# Designing a nanobody against a DUF488 protein

The target is a DUF488 domain-containing protein from Bacillales.

Target sequence: MELYTTGYEGELIDQWVEKLRDAGVTVLVDIRERAISRKKGFSKTALRNQLEANDISYLHYRDLGSPSEIRKKLMRDKDYISFFEQYNQHLNDQEEKLRELATILEHEKACLMCFEKNHRQCHRSAVVERLEKIYPGEVRVEHL

Starting nanobody, numbered sequentially along the chain: EVQLVESGGGLVQAGGSLRLSCVASGITLSRTLLAWYRQPPGNERDWVATISRRRIGYADSVKGRFTVSRDNAKNTLYLQMNSLEPEDTATYYCWDAQSRIWGQGTLVTVSS

A model of the two together, with the target as the first chain:
């Protein structure tokens, strides 16, 4: 299974979509709890329209988003250890969603999307690790 | 609300053909990724075919025998199944990636 991840922090929509195309991504998986952004082009409807115009399907897996209470706590205290501990507890309830995503990955080049430029500061890295635990030796990951 | 309703399943002899339909409401087929899956008795759900705006894909086990297509005027996805084998016996499901909604399934039984 090939899996890509990316953030959009500091990026413009046109260049960001071109990056996805150049990587051969066929499905974008939005794992934001809320698919809303002040950055032009990155709210759900605008994003879906631009991706679909470039033959990239858009999916929103809000259940894989970081819950806003733990995200707000992180903004106050910058405690990434606590954040990932709490997010991984959230993921314990999401195995069905993760297995559904893995089914898509068998046949599509998917890219997980959230905001942060650094994947180590984003819940997308925890999703990758959990998929690797569920499917050992089967997931190849590239952070764009 | 998105609904997907499969039909066209039944009992057929090996070597026969069936055409499955999936009627969609609440989505526009030309704008979403749709897939057929099947679940053989006592087994996990397997991918069969995918259709999107410009891409079509098939599982190796059905390539050359099955054809996925759509009729945008009827908002309907089809699976034409030819040269059916007993191993094709399963409940067939249609799935919409945008809404993540499954249909209820339609049973196909292939007898020898």
């Amino acid at each position: 299974m090939e899996l890509y991840t990316t953030g959009y922090e500091g990026e413009l929509i046109d260049q960001w979509v071109e990056k996805l195309r150049d990587a051969g991504v066929t499905v974008l998986v939005d794992i934001r709890e809320r698919a809303i952004s002040r950055k032009k082009g990155f709210s759900k409807t605008a994003l879906r329209n631009q991706l679909e115009a470039n033959d990239i399907s858009y999916l929103h897996y809000r259940d894989l988003g970081s819950p806003s209470e733990i995200r707000k706590k992180l903004m106050r205290d910058k405690d990434y250890i606590s954040f990932f501990e709490q997010y991984n507890q959230h993921l314990n309830d999401q195995e069905e969603k993760l297995r559904e995503l893995a089914t898509i990955l068998e046949h599509e080049k998917a890219c997980l999307m959230c905001f942060e430029k650094n994947h180590r500061q984003c819940h997308r890295s925890a999703v990758v690790e959990r998929l690797e635990k569920i499917y050992p030796g089967e997931v190849r990951v590239e952070h764009l | 609300e998105v609904q997907l309703v499969e039909s066209g399943g039944g009992l057929v002899q090996a070597g026969g053909s069936l055409r499955l339909s999936c009627v969609a409401s609440g989505i526009t087929l030309s704008r979403t990724l749709l897939a057929w899956y099947r679940q053989p008795p006592g087994n996990e759900r397997d991918w069969v075919a995918t259709i999107s705006r410009r891409r079509i894909g098939y599982a190796d086990s059905v390539k050359g025998r099955f054809t996925v297509s759509r009729d945008n005027a009827k908002n309907t996805l089809y699976l034409q199944m030819n040269s059916l084998e007993p191993e094709d016996t399963a409940t067939y499901y249609c799935w919409d990636a945008q809404s993540r909604i499954w249909g209820q399934g339609t049973l196909v039984t292939v007898s020898s």

All structures and binding effects here are computed rather than measured, and reflect how a structure predictor judges each interface.

## Step 1: L33M and R100H

Binder Leu33 in CDR1 rests against target Ser57 and Glu108. Binder Arg100 in CDR3 contacts target Tyr61 and forms a salt bridge with Glu100, but lies near positively charged Lys97. What do methionine and histidine do here?

Result: Predicted binding is improved, and this design becomes the current lead. Met33 makes only light contacts. His100 stays against target Tyr61 and Lys97 and hydrogen-bonds to the His60 backbone, while binder Arg53 gains a salt bridge to target Glu52. Relief of repulsion from Lys97 may help, though neither replacement is tested alone.

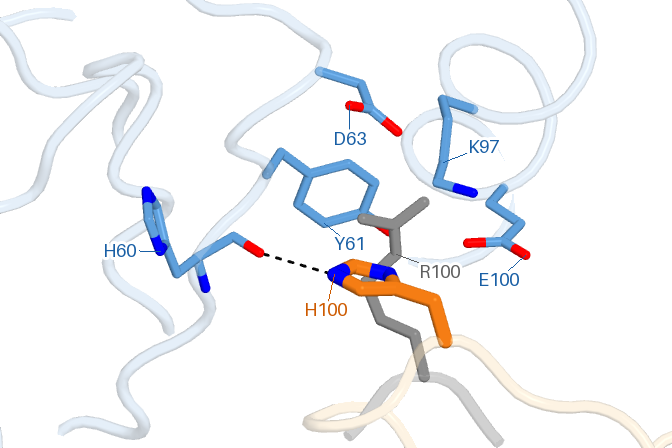
R100H (old side chain gray, new orange) is shown with target His60, Tyr61, Lys97 and Glu100 (blue). These views use one predicted model apiece and draw its polar contacts as dashes; only those that persist from model to model count as bonds in the text.

## Step 2: R55Y and H100Q

Binder Arg55 in CDR2 hydrogen-bonds to target Ser57 and pairs with Glu108. Binder His100 touches target His60, Tyr61 and Lys97. Can tyrosine and glutamine take over?

Result: Predicted affinity is far lower, and the nanobody cannot be placed reliably. Tyrosine has no charge to offer Glu108 and glutamine has no ring to lay against Tyr61, so either could be responsible.

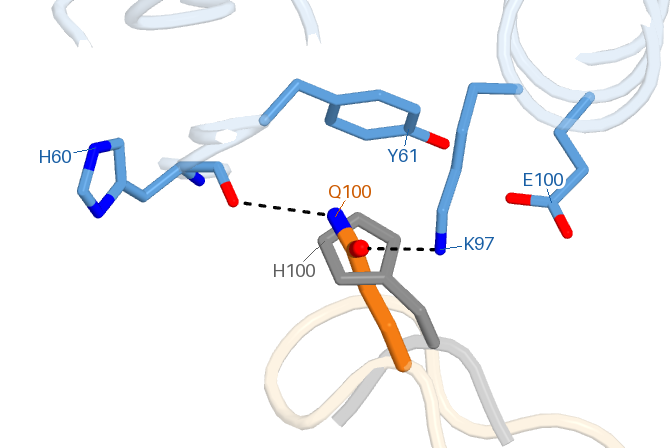
H100Q is shown with target His60, Tyr61, Lys97 and Glu100.

## Step 3: T50S and Q98R

Binder Thr50 in CDR2 grazes target His107 and Glu108, and binder Gln98 in CDR3 brushes target Arg48. How does a smaller side chain at 50 fare alongside a positive one at 98?

Result: Predicted binding is reduced. Ser50 hydrogen-bonds to target His107, and Arg98 forms a salt bridge with target Glu52 as binder Arg53 loses its own. Arg98 also presses against target Arg48, where repulsion may outweigh the new bonds.

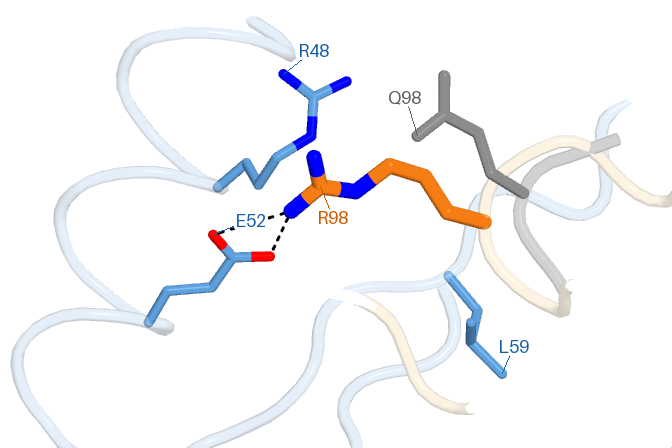
Q98R is shown with target Arg48, Glu52 and Leu59.

## Step 4: T32Y and R53G

Binder Thr32 in CDR1 hydrogen-bonds to target Glu52 and touches Ser57. Binder Arg53 in CDR2 pairs with the same glutamate. What follows when they become tyrosine and glycine?

Result: Predicted binding is essentially unchanged, so the current lead stays. Neither new residue holds a steady contact, and binder His100 and Trp102 each lose a hydrogen bond. Binder Arg31, however, picks up target Glu52 and Asn49, which may compensate.

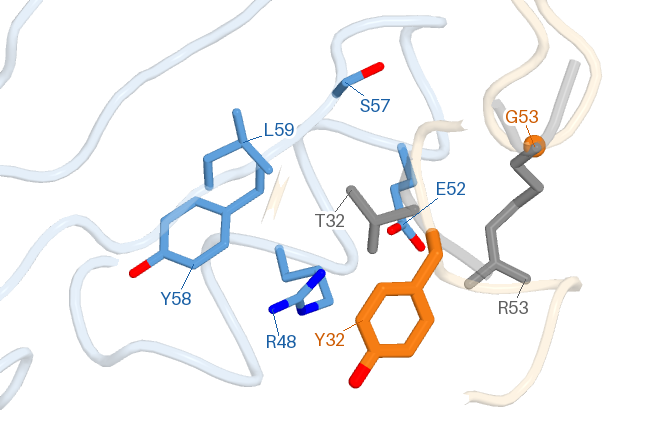
T32Y and R53G are shown with target Arg48, Glu52 and Ser57.

## Step 5: R53G and R55N

Binder Arg53 pairs with target Glu52, and binder Arg55 bonds to target Ser57 and Glu108. What is the effect of glycine and asparagine in their places?

Result: A large drop in predicted affinity follows, with no dependable binding position. Since R53G is tolerated in step 4, suspicion falls on Asn55, which is short and uncharged. Removing both positive charges together may also matter.

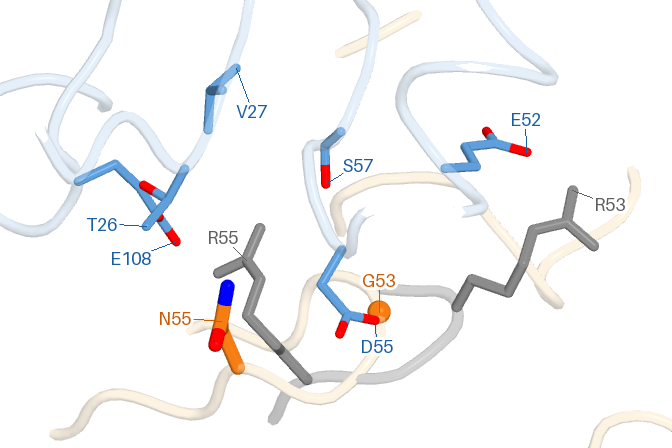
R55N and R53G are shown with target Glu52, Ser57 and Glu108.

## Step 6: R54H and A97Q

Binder Arg54 in CDR2 forms a salt bridge with Asp55 in a target loop. Binder Ala97 in CDR3 sits against Leu59 on a target strand. Do histidine and glutamine suit these sites?

Result: Predicted binding is sharply reduced, and the model settles on no clear complex. Mostly neutral histidine is probably a weak partner for Asp55, and glutamine may be too bulky beside Leu59.

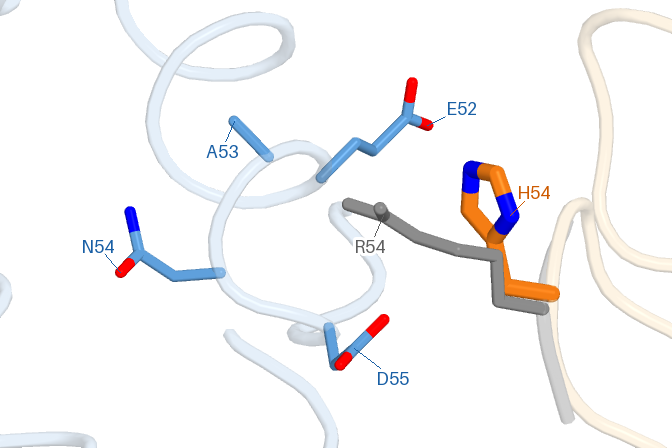
R54H, laid onto the current lead's pose, is shown with target Glu52 and Asp55.

## Step 7: R54G and R55D

Binder Arg54 and Arg55 pair with target Asp55 and Glu108, respectively. How does CDR2 respond to glycine and aspartate?

Result: Predicted affinity is much lower, and the docking becomes uncertain. Glycine cannot form a salt bridge, and the new aspartate would face acidic target residues, so charge mismatch is a likely cause.

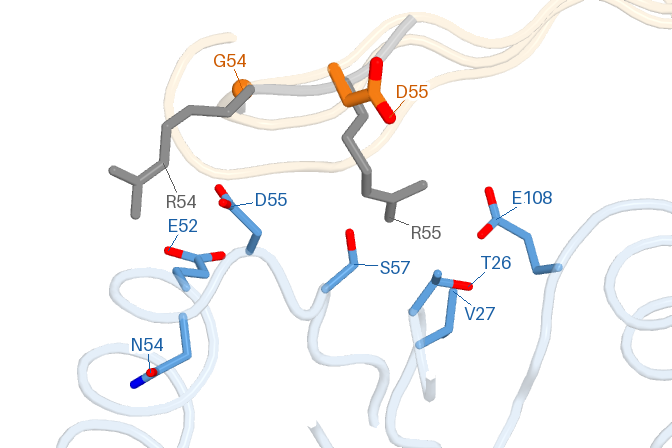
R55D and R54G, laid onto the current lead's pose, are shown with target Asp55, Ser57 and Glu108.

## Step 8: A97V and H100D

Binder Ala97 touches target Leu59, while binder His100 meets target His60, Tyr61 and Lys97. What do valine and aspartate bring to CDR3?

Result: No trustworthy arrangement emerges, and predicted binding is greatly reduced. Aspartate could attract target Lys97, but it lacks a ring and could repel target Glu100. Branched valine may also crowd Leu59.

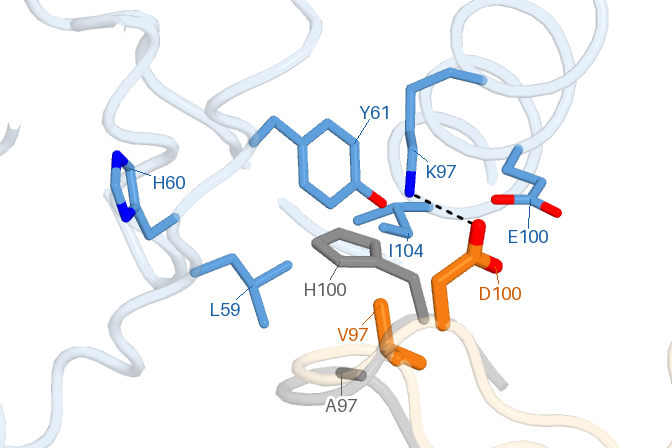
H100D and A97V are shown with target Leu59, Tyr61, Lys97 and Glu100.

## Step 9: R53K and R55L

Binder Arg53 pairs with target Glu52, and binder Arg55 reaches target Ser57 and Glu108. Can lysine and leucine fill these roles?

Result: Predicted affinity is far lower, with the nanobody's position unresolved. Lysine preserves the charge at 53, so leucine is the likelier cause: its side chain can form neither of Arg55's polar bonds.

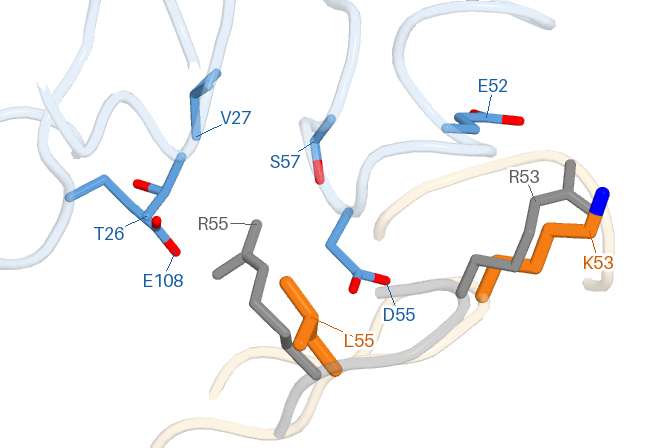
R55L and R53K, laid onto the current lead's pose, are shown with target Glu52, Ser57 and Glu108.

## Step 10: T32Y and S52F

Binder Thr32 contacts target Glu52 and Ser57, and binder Ser52 in CDR2 just reaches that same serine. What happens with an aromatic ring at each position?

Result: Predicted binding is heavily reduced, and no convincing complex forms. T32Y is tolerated in step 4, which suggests that Phe52 is too large to sit against the target strand, at least alongside Tyr32.

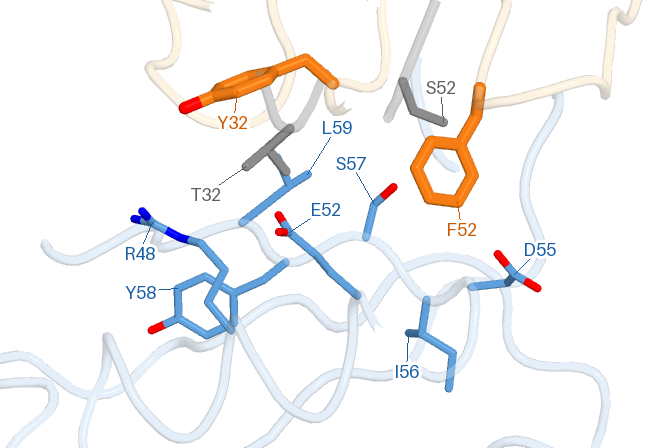
S52F and T32Y are shown with target Glu52, Asp55 and Ser57.

## Step 11: T32V and R53K

Binder Thr32 and Arg53 both bond to target Glu52, and Thr32 also touches Ser57. How do the similarly built valine and lysine compare?

Result: Predicted affinity is lower. Val32 keeps the contact with target Ser57 but has no hydroxyl for Glu52, and Lys53 pairs with target Asp55 instead. Binder Trp95 also loses target Ile104. Leaving Glu52 without these partners, with no substitute of the kind seen in step 4, may explain the decline.

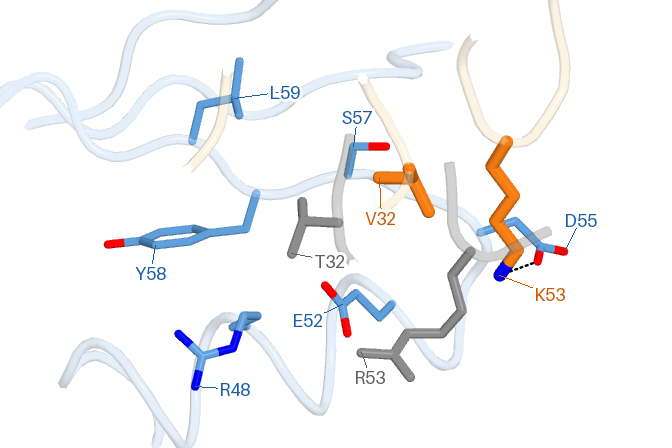
T32V and R53K are shown with target Glu52, Asp55 and Ser57.

## Step 12: T32I and R54E

Binder Thr32 contacts target Glu52 and Ser57, and binder Arg54 pairs with target Asp55. What comes of isoleucine at 32 and a reversed charge at 54?

Result: Predicted binding is reduced, and the nanobody shifts on the target. Neither new residue keeps a steady contact. Binder Arg53 loses its salt bridge, and binder Met33 takes Trp95's place against target Ile104. Repulsion between Glu54 and target Asp55 may drive the move.

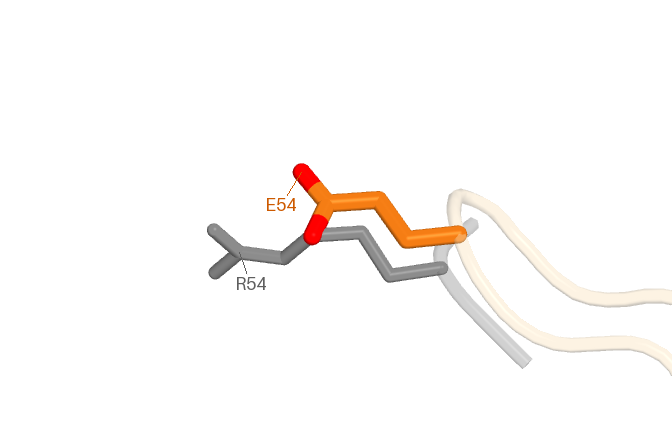
R54E is shown with the old binder laid onto the new pose, with no target residue close enough to draw.

## Step 13: T32D and G57K

Binder Thr32 bonds to Glu52 on a target helix and touches Ser57. Binder Gly57 in CDR2 has no lasting contact. What do aspartate and lysine change?

Result: Predicted affinity is much higher, and this design becomes the current lead. Asp32 forms a salt bridge with target Arg48, despite lying near the like-charged Glu52. Lys57 hydrogen-bonds to the backbone of target His107. Binder Ser52 gains a bond to target Ser57, although binder Arg53 loses its salt bridge and binder His100 its backbone bond. The two new anchors plausibly outweigh these losses, but their shares cannot be separated.

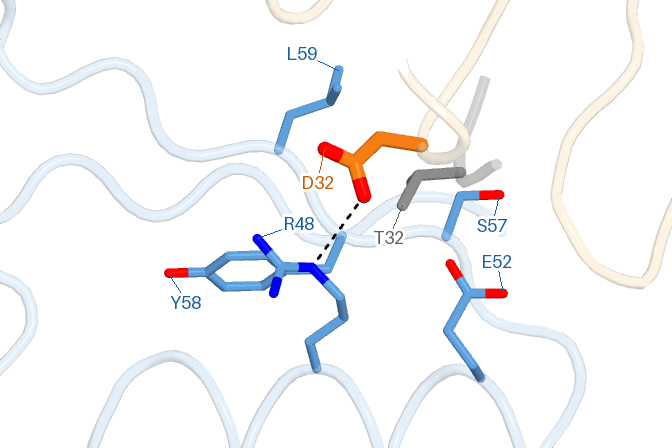
T32D is shown with target Arg48, Glu52 and Ser57.

## Step 14: R55Y and W95I

Binder Arg55 now bonds to target Ser57, Glu108 and the backbones of Thr26 and Asp55. Binder Trp95 in CDR3 lies across Glu100, Thr103 and Ile104 of a target helix. Can tyrosine and isoleucine stand in?

Result: Predicted binding is drastically reduced, leaving no credible placement. Tyrosine probably cannot reproduce arginine's network of bonds, and isoleucine would cover less of the helix.

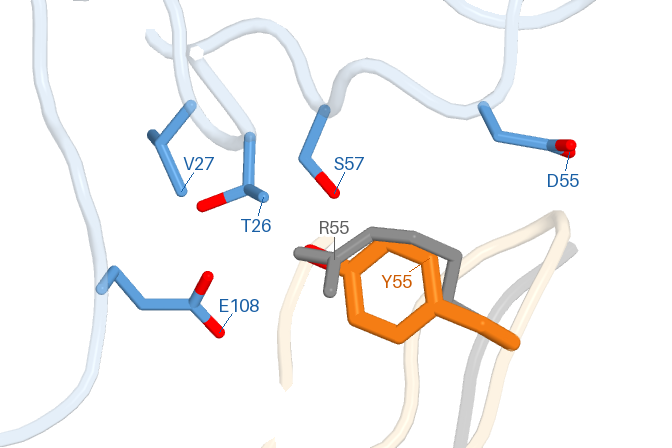
R55Y, laid onto the current lead's pose, is shown with target Thr26, Asp55, Ser57 and Glu108.

## Step 15: R53L and Q98K

Binder Arg53 leans on target Glu52. Binder Gln98 touches target Leu59 and hydrogen-bonds to the His60 backbone. What is the effect of leucine and lysine?

Result: Predicted affinity is far lower. Leu53 still touches target Glu52, but Lys98 makes no steady contact, and binder His100 takes up the backbone bond. Binder Ser52 also loses its bond to target Ser57. As in step 3, a positive charge at 98 may be unwelcome, though the contacts do not fully explain so large a drop.

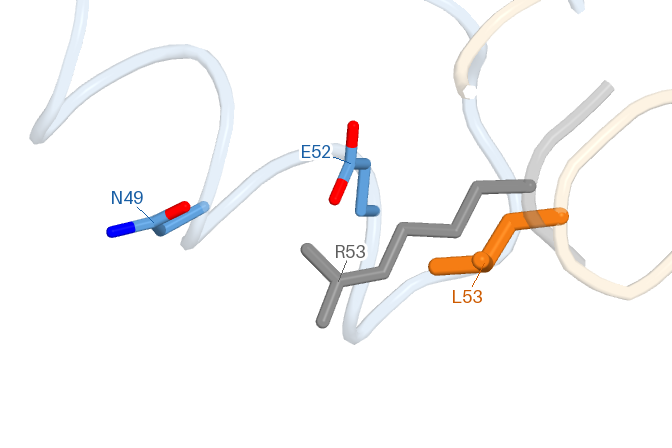
R53L is shown with target Asn49 and Glu52.

## Step 16: M33N and S52H

Binder Met33 nestles against target Val27 and Leu59, and binder Ser52 hydrogen-bonds to target Ser57. How do asparagine and histidine fit?

Result: Predicted binding is greatly reduced. His52 keeps the bond, but Asn33 only skims target Ser57. Binder Arg31 comes up against the like-charged target Arg48, and binder Tyr37 loses its bond to target His107. Lost hydrophobic contact at 33 is a likely cause, and added bulk at 52 may contribute.

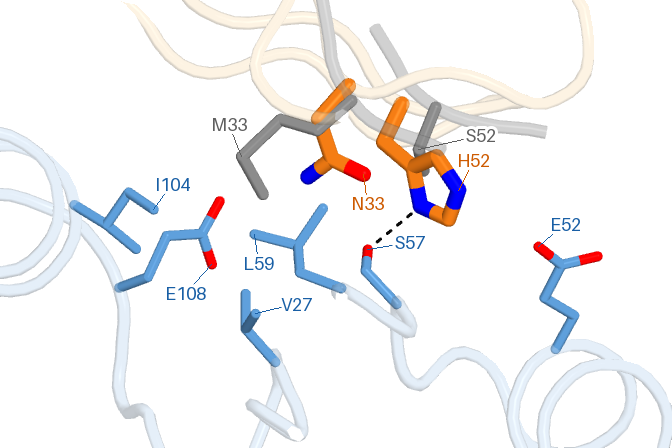
M33N and S52H are shown with target Val27, Ser57 and Leu59.

## The design and its target

The best design overall comes from step 13 and carries T32D, L33M, G57K and R100H. Its interface is modelled with confidence, and its predicted affinity is much higher than that of the starting nanobody.

Final sequence: EVQLVESGGGLVQAGGSLRLSCVASGITLSRDMLAWYRQPPGNERDWVATISRRRIKYADSVKGRFTVSRDNAKNTLYLQMNSLEPEDTATYYCWDAQSHIWGQGTLVTVSS

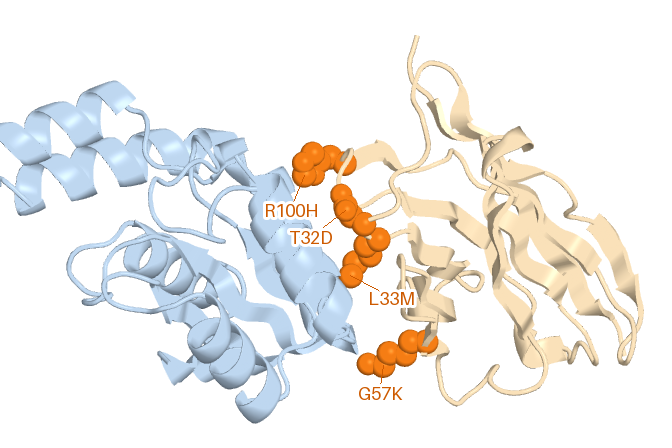
The final complex is shown with the target pale blue, the binder pale orange and the changed side chains as orange spheres.

Because replacements come in pairs, preferences at single positions are inferences. The predictions favor positive charge in CDR2, with binder Arg54 facing target Asp55 and binder Arg55 reaching target Ser57 and Glu108. Every variant that replaces either arginine has lower predicted affinity. They also favor aspartate at binder position 32 for target Arg48, together with lysine at 57 for the target His107 backbone.

For close packing, they favor hydrophobic Met33 against target Val27 and Leu59, small Ala97 against Leu59, and a His100 ring beside target Tyr61 and Lys97. Binder Trp95 and the framework residues Tyr37 and Trp47 cover the target helix from Glu100 to His107, although Tyr37 and Trp47 are never varied. Neutral Gln98 and small Ser52 supply hydrogen bonds to the target strand.

The predictions argue against neutral or acidic side chains at binder positions 54 and 55, positive charge at 98, extra bulk at 52 or 97, and a short polar residue at 33.